Mutations in a nanobody against a NifU-domain protein

The target is the NIF system FeS cluster assembly NifU N-terminal domain-containing protein.

Target sequence: MTGYEEVILDHWRHPRNKGRLPSPDASAVEANPLCGDVVRIELAIHDGRVHDVRFEGEGCAISLAAASLLTELVQGKSVAEAAAVTDEALLSALGGVVRTRLSCALLPLRALRKALGATPHPRQ

Starting nanobody, numbered sequentially rather than by an antibody scheme: QLQLVESGGGLVQAGGSMRLSCAASRNVDLAYLGWHRQAPGKQRELVAKIFDGIITYADSVKGRFTISRDNTKNTVYLQMNSLKVEDTAVYYCAAIDTELIKFYWGQGTQVTVSS

Predicted structure:
Amino acid sequence: MTGYEEVILDHWRHPRNKGRLPSPDASAVEANPLCGDVVRIELAIHDGRVHDVRFEGEGCAISLAAASLLTELVQGKSVAEAAAVTDEALLSALGGVVRTRLSCALLPLRALRKALGATPHPRQ
Amino acid sequence: QLQLVESGGGLVQAGGSMRLSCAASRNVDLAYLGWHRQAPGKQRELVAKIFDGIITYADSVKGRFTISRDNTKNTVYLQMNSLKVEDTAVYYCAAIDTELIKFYWGQGTQVTVSS
């Protein structure tokens, strides 16, 4: 029935890192028009690490909870570690998501990957 | 509040052409500009979009439809050529305001293709 575990409800009701950064180093928007979901992820990157991360968005509880949780997973991580977050890692951290809601749950991760792709990656 | 106003719909013979227009009420950065359609009894589906400068078409309209934008007029267009009866639908304009991170939809315009 519901894949909305305590984690999803907690992050939806008490979103972490919601808002804007004054001068982000990277920013990206992703959207799922069929569900009416949209998410922006903004990053401040210092010394190759995600110093700060913020999200804004509109849509279903799962997409907004996933955005909130994702920001906690990547706060303080290196850019390489943030880029390595998998779909499965996010879905597992959410406590599992029913198949029909996978696109909602993964939308913030698509936005994060887009934002990281827009920044100069340390290739060395 | 962003408002989207569609125009250009109507009745057209199969094989014909039609151009839809969608004017945005504000001259602001829009992250997403797109056309969607909903045929009777079907779910709304993507037709064409411009997202981050990348143009994407549904397979069913590739080669027949062209999306474009005029940033000086805050307007997005959908040129529809070689129209088929199955293109009959209500066509909706959609946009995302980058400041508010919100999806906006137009009211829709009916396109009817008669055989």

Every structure and effect on binding described here is a computed prediction, not a measurement.

Q: Could mutating threonine 98 to asparagine, in the binder's CDR3 loop, weaken the interaction with the target?

A: Unlikely; predicted binding stays similar. Both residues make a backbone hydrogen bond to the target's Arg40, which may explain why the side chain matters little in this exchange. The starting sequence remains the working design, the one on which the next mutation is made.

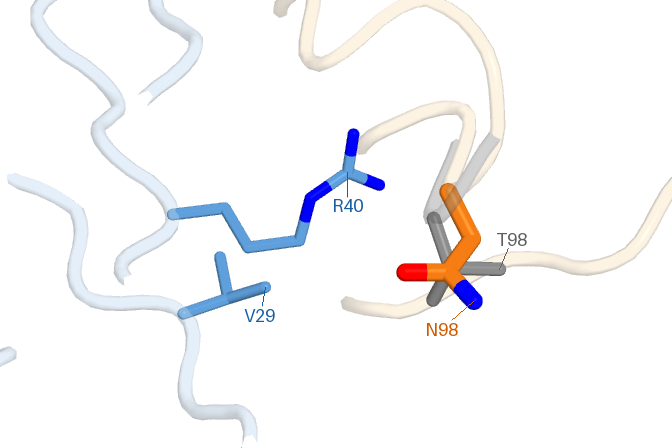
Threonine 98 to asparagine, with the old side chain in gray, the new one in orange and the target's Val29 and Arg40 in blue. Here and below, any dashes link polar atoms that lie close in one sampled model; a bond that most other predictions lack is treated as absent in the text.

Q: Does mutating glutamate 99 to lysine together with phenylalanine 103 to lysine, both in CDR3, improve binding?

A: No, it makes predicted binding far worse, and both mutations are dropped. In the working design, Glu99 forms a salt bridge with the target's Arg20, while Phe103 rests on the target's Ala31, Pro33, Gly36 and Val38. The mutant cannot be placed reliably on the target. Repulsion from Arg20 and a charge on a nonpolar patch are both plausible causes, but this design cannot separate them.

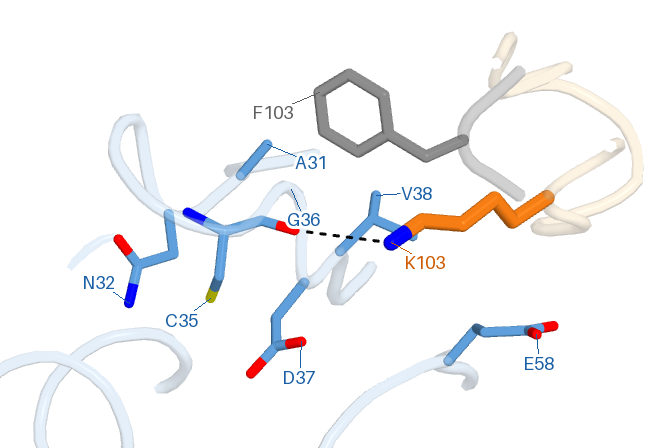
Phenylalanine 103 to lysine, with target residues including Ala31, Gly36, Val38 and Glu58.

Q: Would you estimate that phenylalanine 103 to valine, on its own, improves, impairs or maintains binding?

A: It likely impairs binding, so Phe103 stays. The model finds no dependable arrangement for this complex. Valine is still hydrophobic, but it is probably too short to cover the target surface that the ring spans, from Pro33 across to Val38.

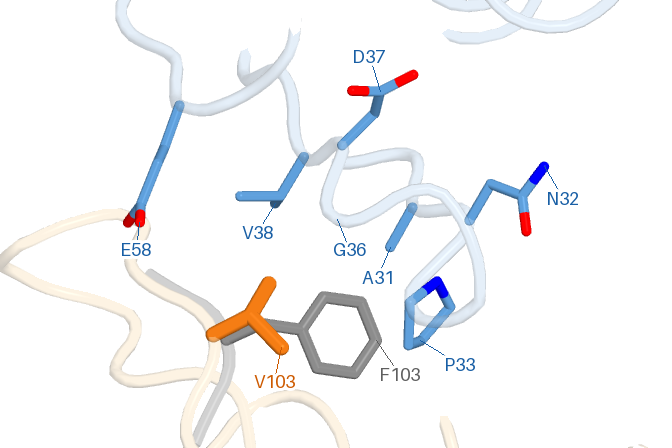
Phenylalanine 103 to valine, near the target's Ala31, Pro33, Gly36 and Val38.

Q: A quick check on phenylalanine 51 to tyrosine, in the binder's CDR2 loop: gain, loss or wash?

A: A predicted loss, and the working design is unchanged. Phe51 lies against the target's Glu30. Tyrosine keeps that contact, adds packing against the target's Val29, and hydrogen bonds to the Val29 backbone and the target's Lys114. Elsewhere, the binder's Lys102 loses contact with the target's Glu58. These changes do not clearly explain the decline, but they show that added hydrogen bonds need not make a better design.

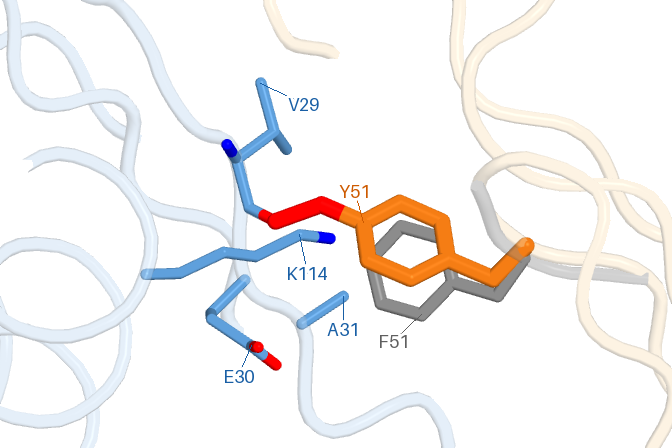
Phenylalanine 51 to tyrosine, with the target's Val29, Glu30, Ala31 and Lys114.

Q: If you tried phenylalanine 51 to isoleucine in the binder, what outcome would you anticipate?

A: A large decline in predicted binding, so Phe51 is retained. The modelled complex is too uncertain to read new contacts from. A side chain that branches close to the backbone may be a poor substitute for a flat ring lying against the target's Glu30.

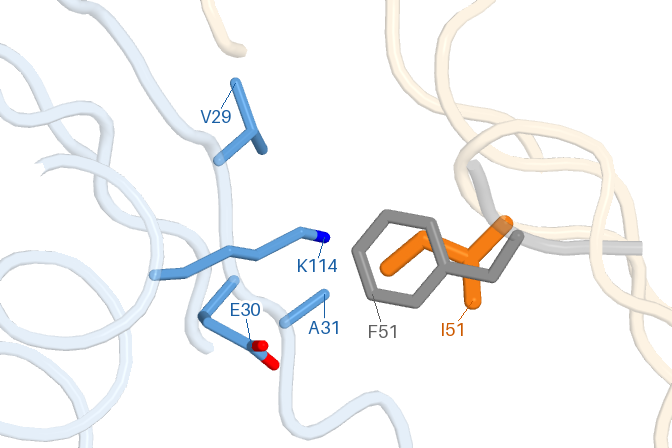
Phenylalanine 51 to isoleucine, beside the target's Val29, Glu30, Ala31 and Lys114.

Q: How would binding shift if the binder took on phenylalanine 103 to tryptophan?

A: It would probably strengthen. Tryptophan keeps the contacts with the target's Ala31, Pro33, Gly36 and Val38 and extends to Asn32. It also hydrogen bonds to the backbone of the target's Asp37 and makes a backbone hydrogen bond to the target's Glu58, although the binder's Tyr32 comes away from the target's Pro33. The larger ring, with an NH able to donate a hydrogen bond, seems to suit this mix of nonpolar groups and exposed backbone. Trp103 enters the working design.

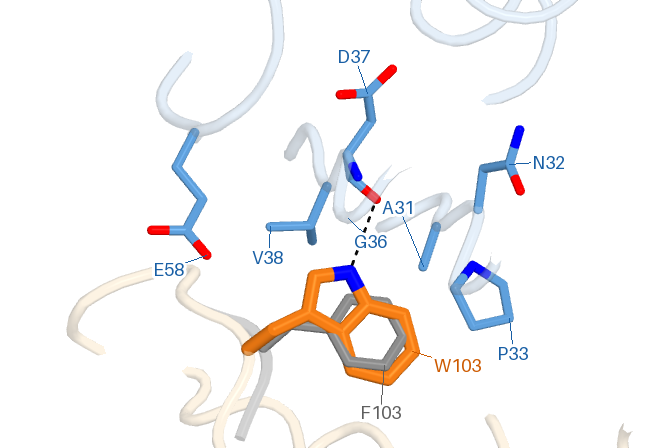
Phenylalanine 103 to tryptophan, with target residues including Asn32, Pro33, Asp37, Val38 and Glu58.

Q: Could phenylalanine 51 to isoleucine, combined with threonine 98 to aspartate, weaken the interaction?

A: Yes, it likely weakens it greatly, and neither mutation is kept. In the working design, Phe51 now touches the target's Val29 as well as Glu30, and Thr98 has its backbone hydrogen bond to the target's Arg40. The mutant has no trustworthy placement. Isoleucine 51 alone is very damaging in the starting sequence and could account for this result, so the effect of aspartate is unknown.

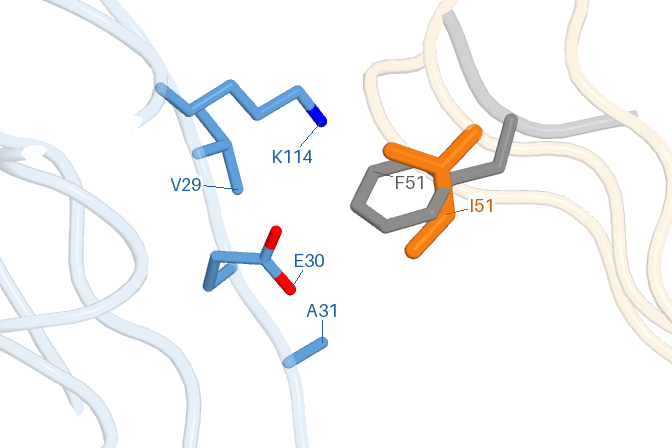
Phenylalanine 51 to isoleucine in the paired design, with the target's Val29, Glu30, Ala31 and Lys114.

Q: Does phenylalanine 51 to leucine improve binding to the target?

A: No, predicted binding is worse, and Phe51 stays. Leucine only grazes the target's Val29, Glu30 and Lys114. CDR3 contacts shift too: the binder's Trp103 gains a hydrogen bond to the target's Gly36 backbone and packing against Asp37 but leaves Asn32, and the binder's Ile101 leaves the target's Val39. Hydrophobicity alone appears insufficient at position 51, where the shape of the phenyl ring probably matters.

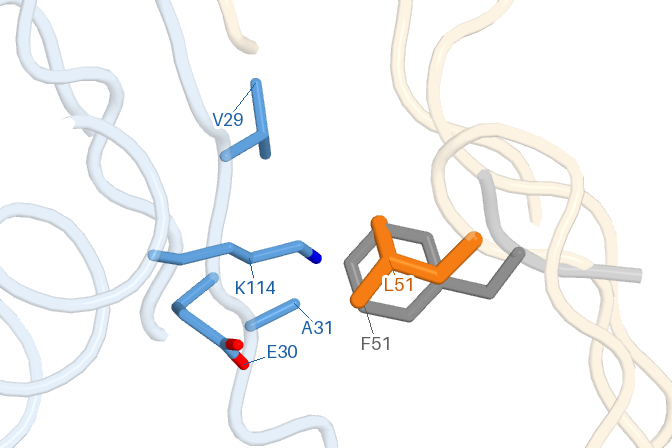
Phenylalanine 51 to leucine, alongside the target's Val29, Glu30, Ala31 and Lys114.

Q: By your estimate, does isoleucine 101 to threonine, in CDR3, improve, impair or maintain binding?

A: It likely impairs binding severely, so it is set aside. Ile101 sits on the target's strands, against Val38, Val39, Arg40, Glu56 and Gly57. With threonine, the model cannot settle on a bound position. Threonine has similar branching but is smaller and carries a hydroxyl, which is probably costly to bury here.

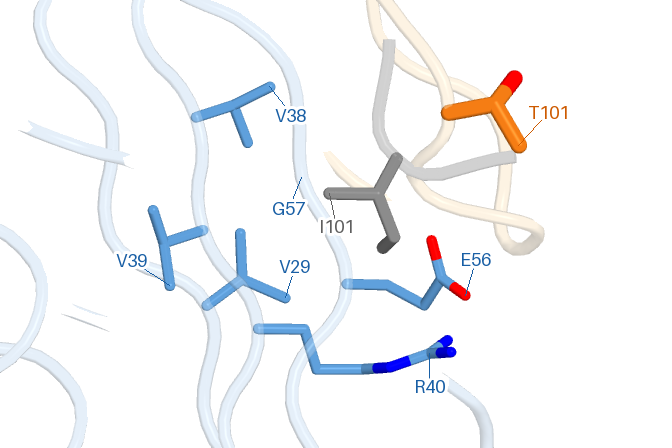
Isoleucine 101 to threonine, overlaid on the working design's pose, with the target's Val38, Val39, Arg40, Glu56 and Gly57.

Q: Is lysine 102 to valine, the next position along CDR3, a gain, a loss or a wash?

A: A predicted loss, so Lys102 remains. Valine still touches the target's Glu58, as lysine does, but the binder's Ile101 loses the target's Gly57 and the binder's Trp103 loses the target's Asn32. Removing a positive charge beside a glutamate may contribute, as may the disturbance to these neighbours.

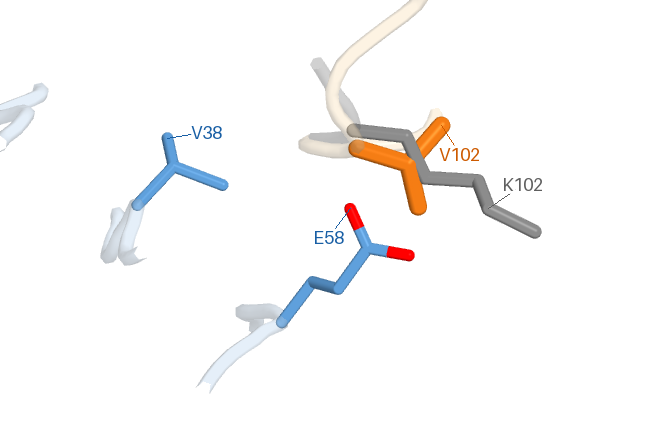
Lysine 102 to valine, with the target's Val38 and Glu58.

Q: What would you anticipate for binding if you tried tryptophan 103 to glycine?

A: A steep predicted decline, and the working design keeps Trp103. Glycine removes the whole ring system that covers the target's Ala31, Asn32, Pro33, Gly36 and Val38, and no convincing complex emerges. Lost packing is the likely cause, perhaps compounded by a more flexible loop.

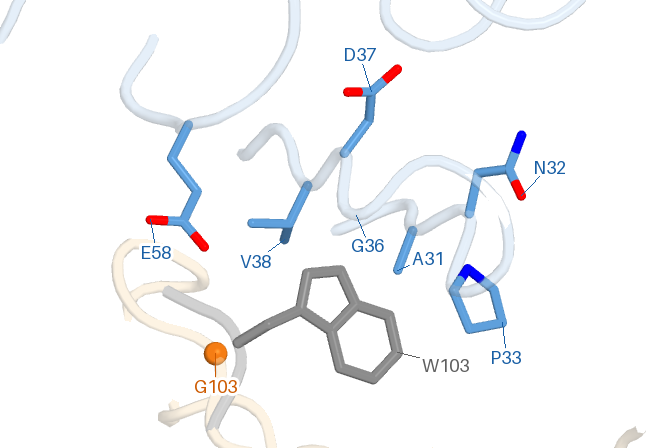
Tryptophan 103 to glycine, overlaid on the working design's pose, with target residues including Ala31, Pro33, Asp37 and Val38.

Q: How would binding shift with isoleucine 101 to asparagine in the binder?

A: It would likely weaken sharply, so Ile101 stays. The new contacts are too uncertain to describe. Asparagine brings a polar amide to a position that otherwise presses a hydrocarbon against the target's Val38 and its neighbours. Together with the threonine result, this suggests that the site needs a nonpolar side chain.

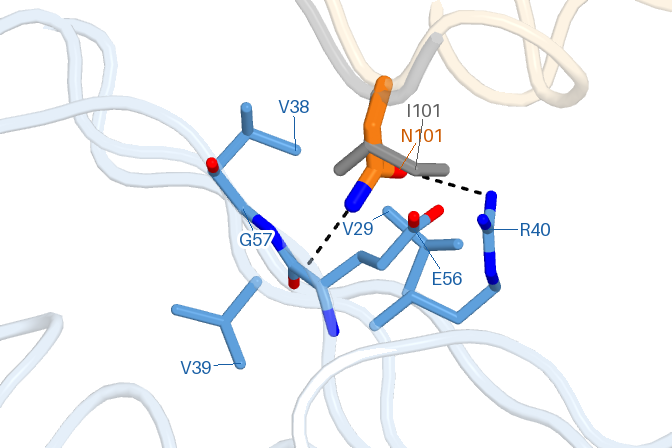
Isoleucine 101 to asparagine, near the target's Val38, Val39, Arg40, Glu56 and Gly57.

Q: Could aspartate 52 to tyrosine in CDR2, together with glutamate 99 to tyrosine in CDR3, weaken the interaction?

A: Yes, it is predicted to be far weaker, and both mutations are discarded. The binder's Asp52 and Glu99 form salt bridges with the target's Lys114 and Arg20, respectively. Neutral, bulky tyrosines cannot reproduce that pairing, and the mutant has no reliable docking position. The lost charges probably matter, though either mutation could be mainly responsible.

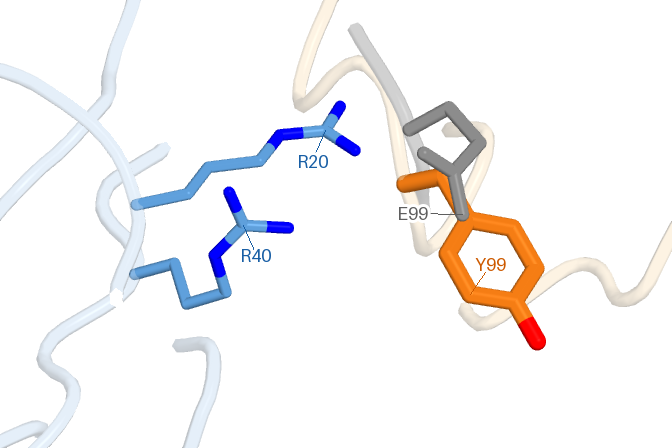
Glutamate 99 to tyrosine, with the target's Arg20 and Arg40.

Q: Does threonine 98 to serine improve binding to the target?

A: Yes, according to the prediction. Serine lacks threonine's methyl group but keeps the backbone hydrogen bond to the target's Arg40. Elsewhere, the binder's Trp103 stops touching the target's Asn32. The contacts do not explain the gain. Ser98 joins Trp103 in the working design.

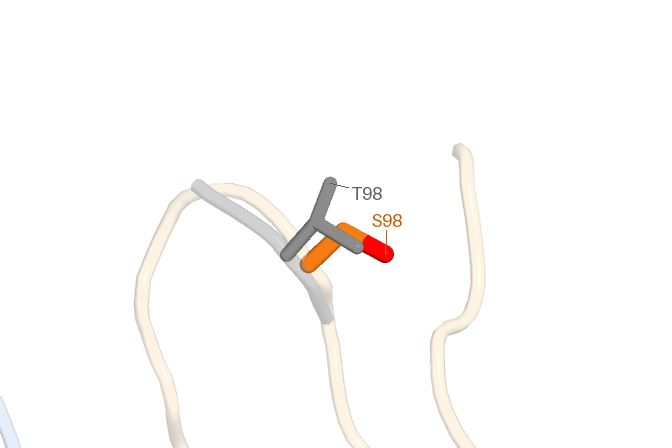
Threonine 98 to serine, with no target residue near enough to be drawn.

Q: Would you expect isoleucine 101 to valine to improve, impair or maintain binding?

A: It likely maintains binding. Although a carbon smaller, valine reaches the same target residues: Val38, Val39, Arg40, Glu56 and Gly57. Valine and threonine are close in shape, so their different outcomes point to polarity, more than size, as the trouble with threonine. With no clear gain, the working design keeps Ile101.

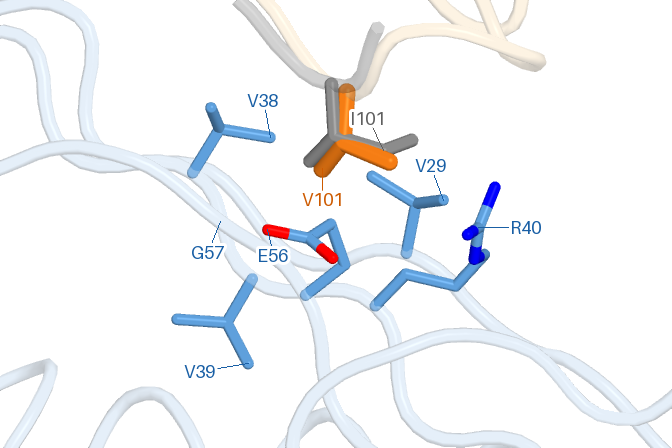
Isoleucine 101 to valine, beside the target's Val38, Val39, Arg40, Glu56 and Gly57.

Q: A quick check on isoleucine 96 to valine plus leucine 100 to lysine, both in CDR3: gain, loss or wash?

A: A predicted gain, and both mutations are carried forward. Val96 rests against the target's Val38 as isoleucine does, and Lys100, like leucine, only brushes the target's Glu56. A positive charge near that glutamate could help, but the contacts show no clear cause, and neither mutation can be credited alone.

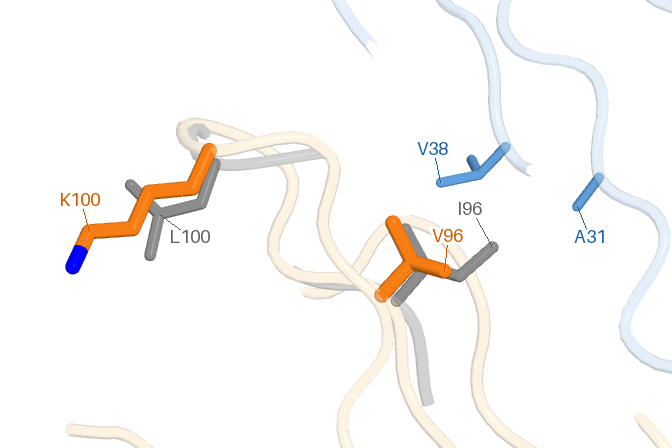
Isoleucine 96 to valine and leucine 100 to lysine, with the target's Ala31 and Val38.

The best design of the series carries Val96, Ser98, Lys100 and Trp103. Its predicted binding is far better than that of the starting nanobody, and its interface is modelled with confidence.

Final sequence: QLQLVESGGGLVQAGGSMRLSCAASRNVDLAYLGWHRQAPGKQRELVAKIFDGIITYADSVKGRFTISRDNTKNTVYLQMNSLKVEDTAVYYCAAVDSEKIKWYWGQGTQVTVSS

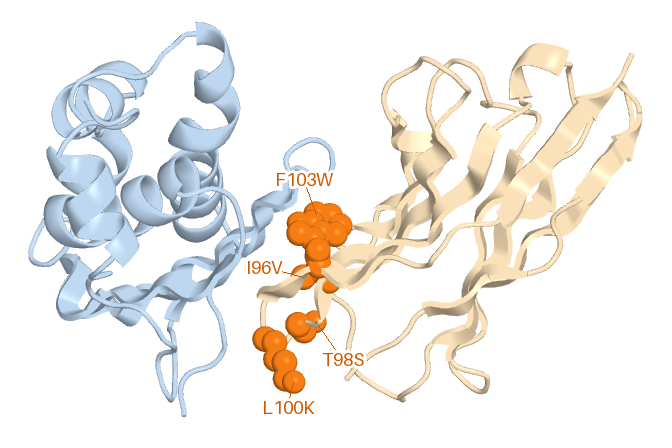
The whole final complex, with the target in pale blue, the binder in pale orange and the side chains that differ from the start as orange spheres.

Against this target, the predictions favor an interface centered on CDR3. Binder position 103 does best with a large aromatic side chain over the target's Ala31, Pro33, Gly36 and Val38. Tryptophan, which also hydrogen bonds to the target's backbone, outranks phenylalanine, while valine and glycine fare poorly. Position 101 calls for a nonpolar branched residue, isoleucine or valine, and polar replacements are best avoided. In CDR2, position 51 favors phenylalanine against the target's Val29 and Glu30 over tyrosine, leucine and especially isoleucine.

Around this core, the predictions favor keeping complementary charges: in the final design, the binder's Asp52, Glu99 and Lys102 form salt bridges with the target's Lys114, Arg20 and Glu58, respectively. Of these, only Lys102 is tested by a mutation on its own. Serine is preferred at position 98, and Val96 and Lys100 are supported as a pair. The binder's Tyr32 in CDR1 and its framework residues His36 and Trp105 all rest on the target's Pro33 in the final model, but no design tests alternatives there.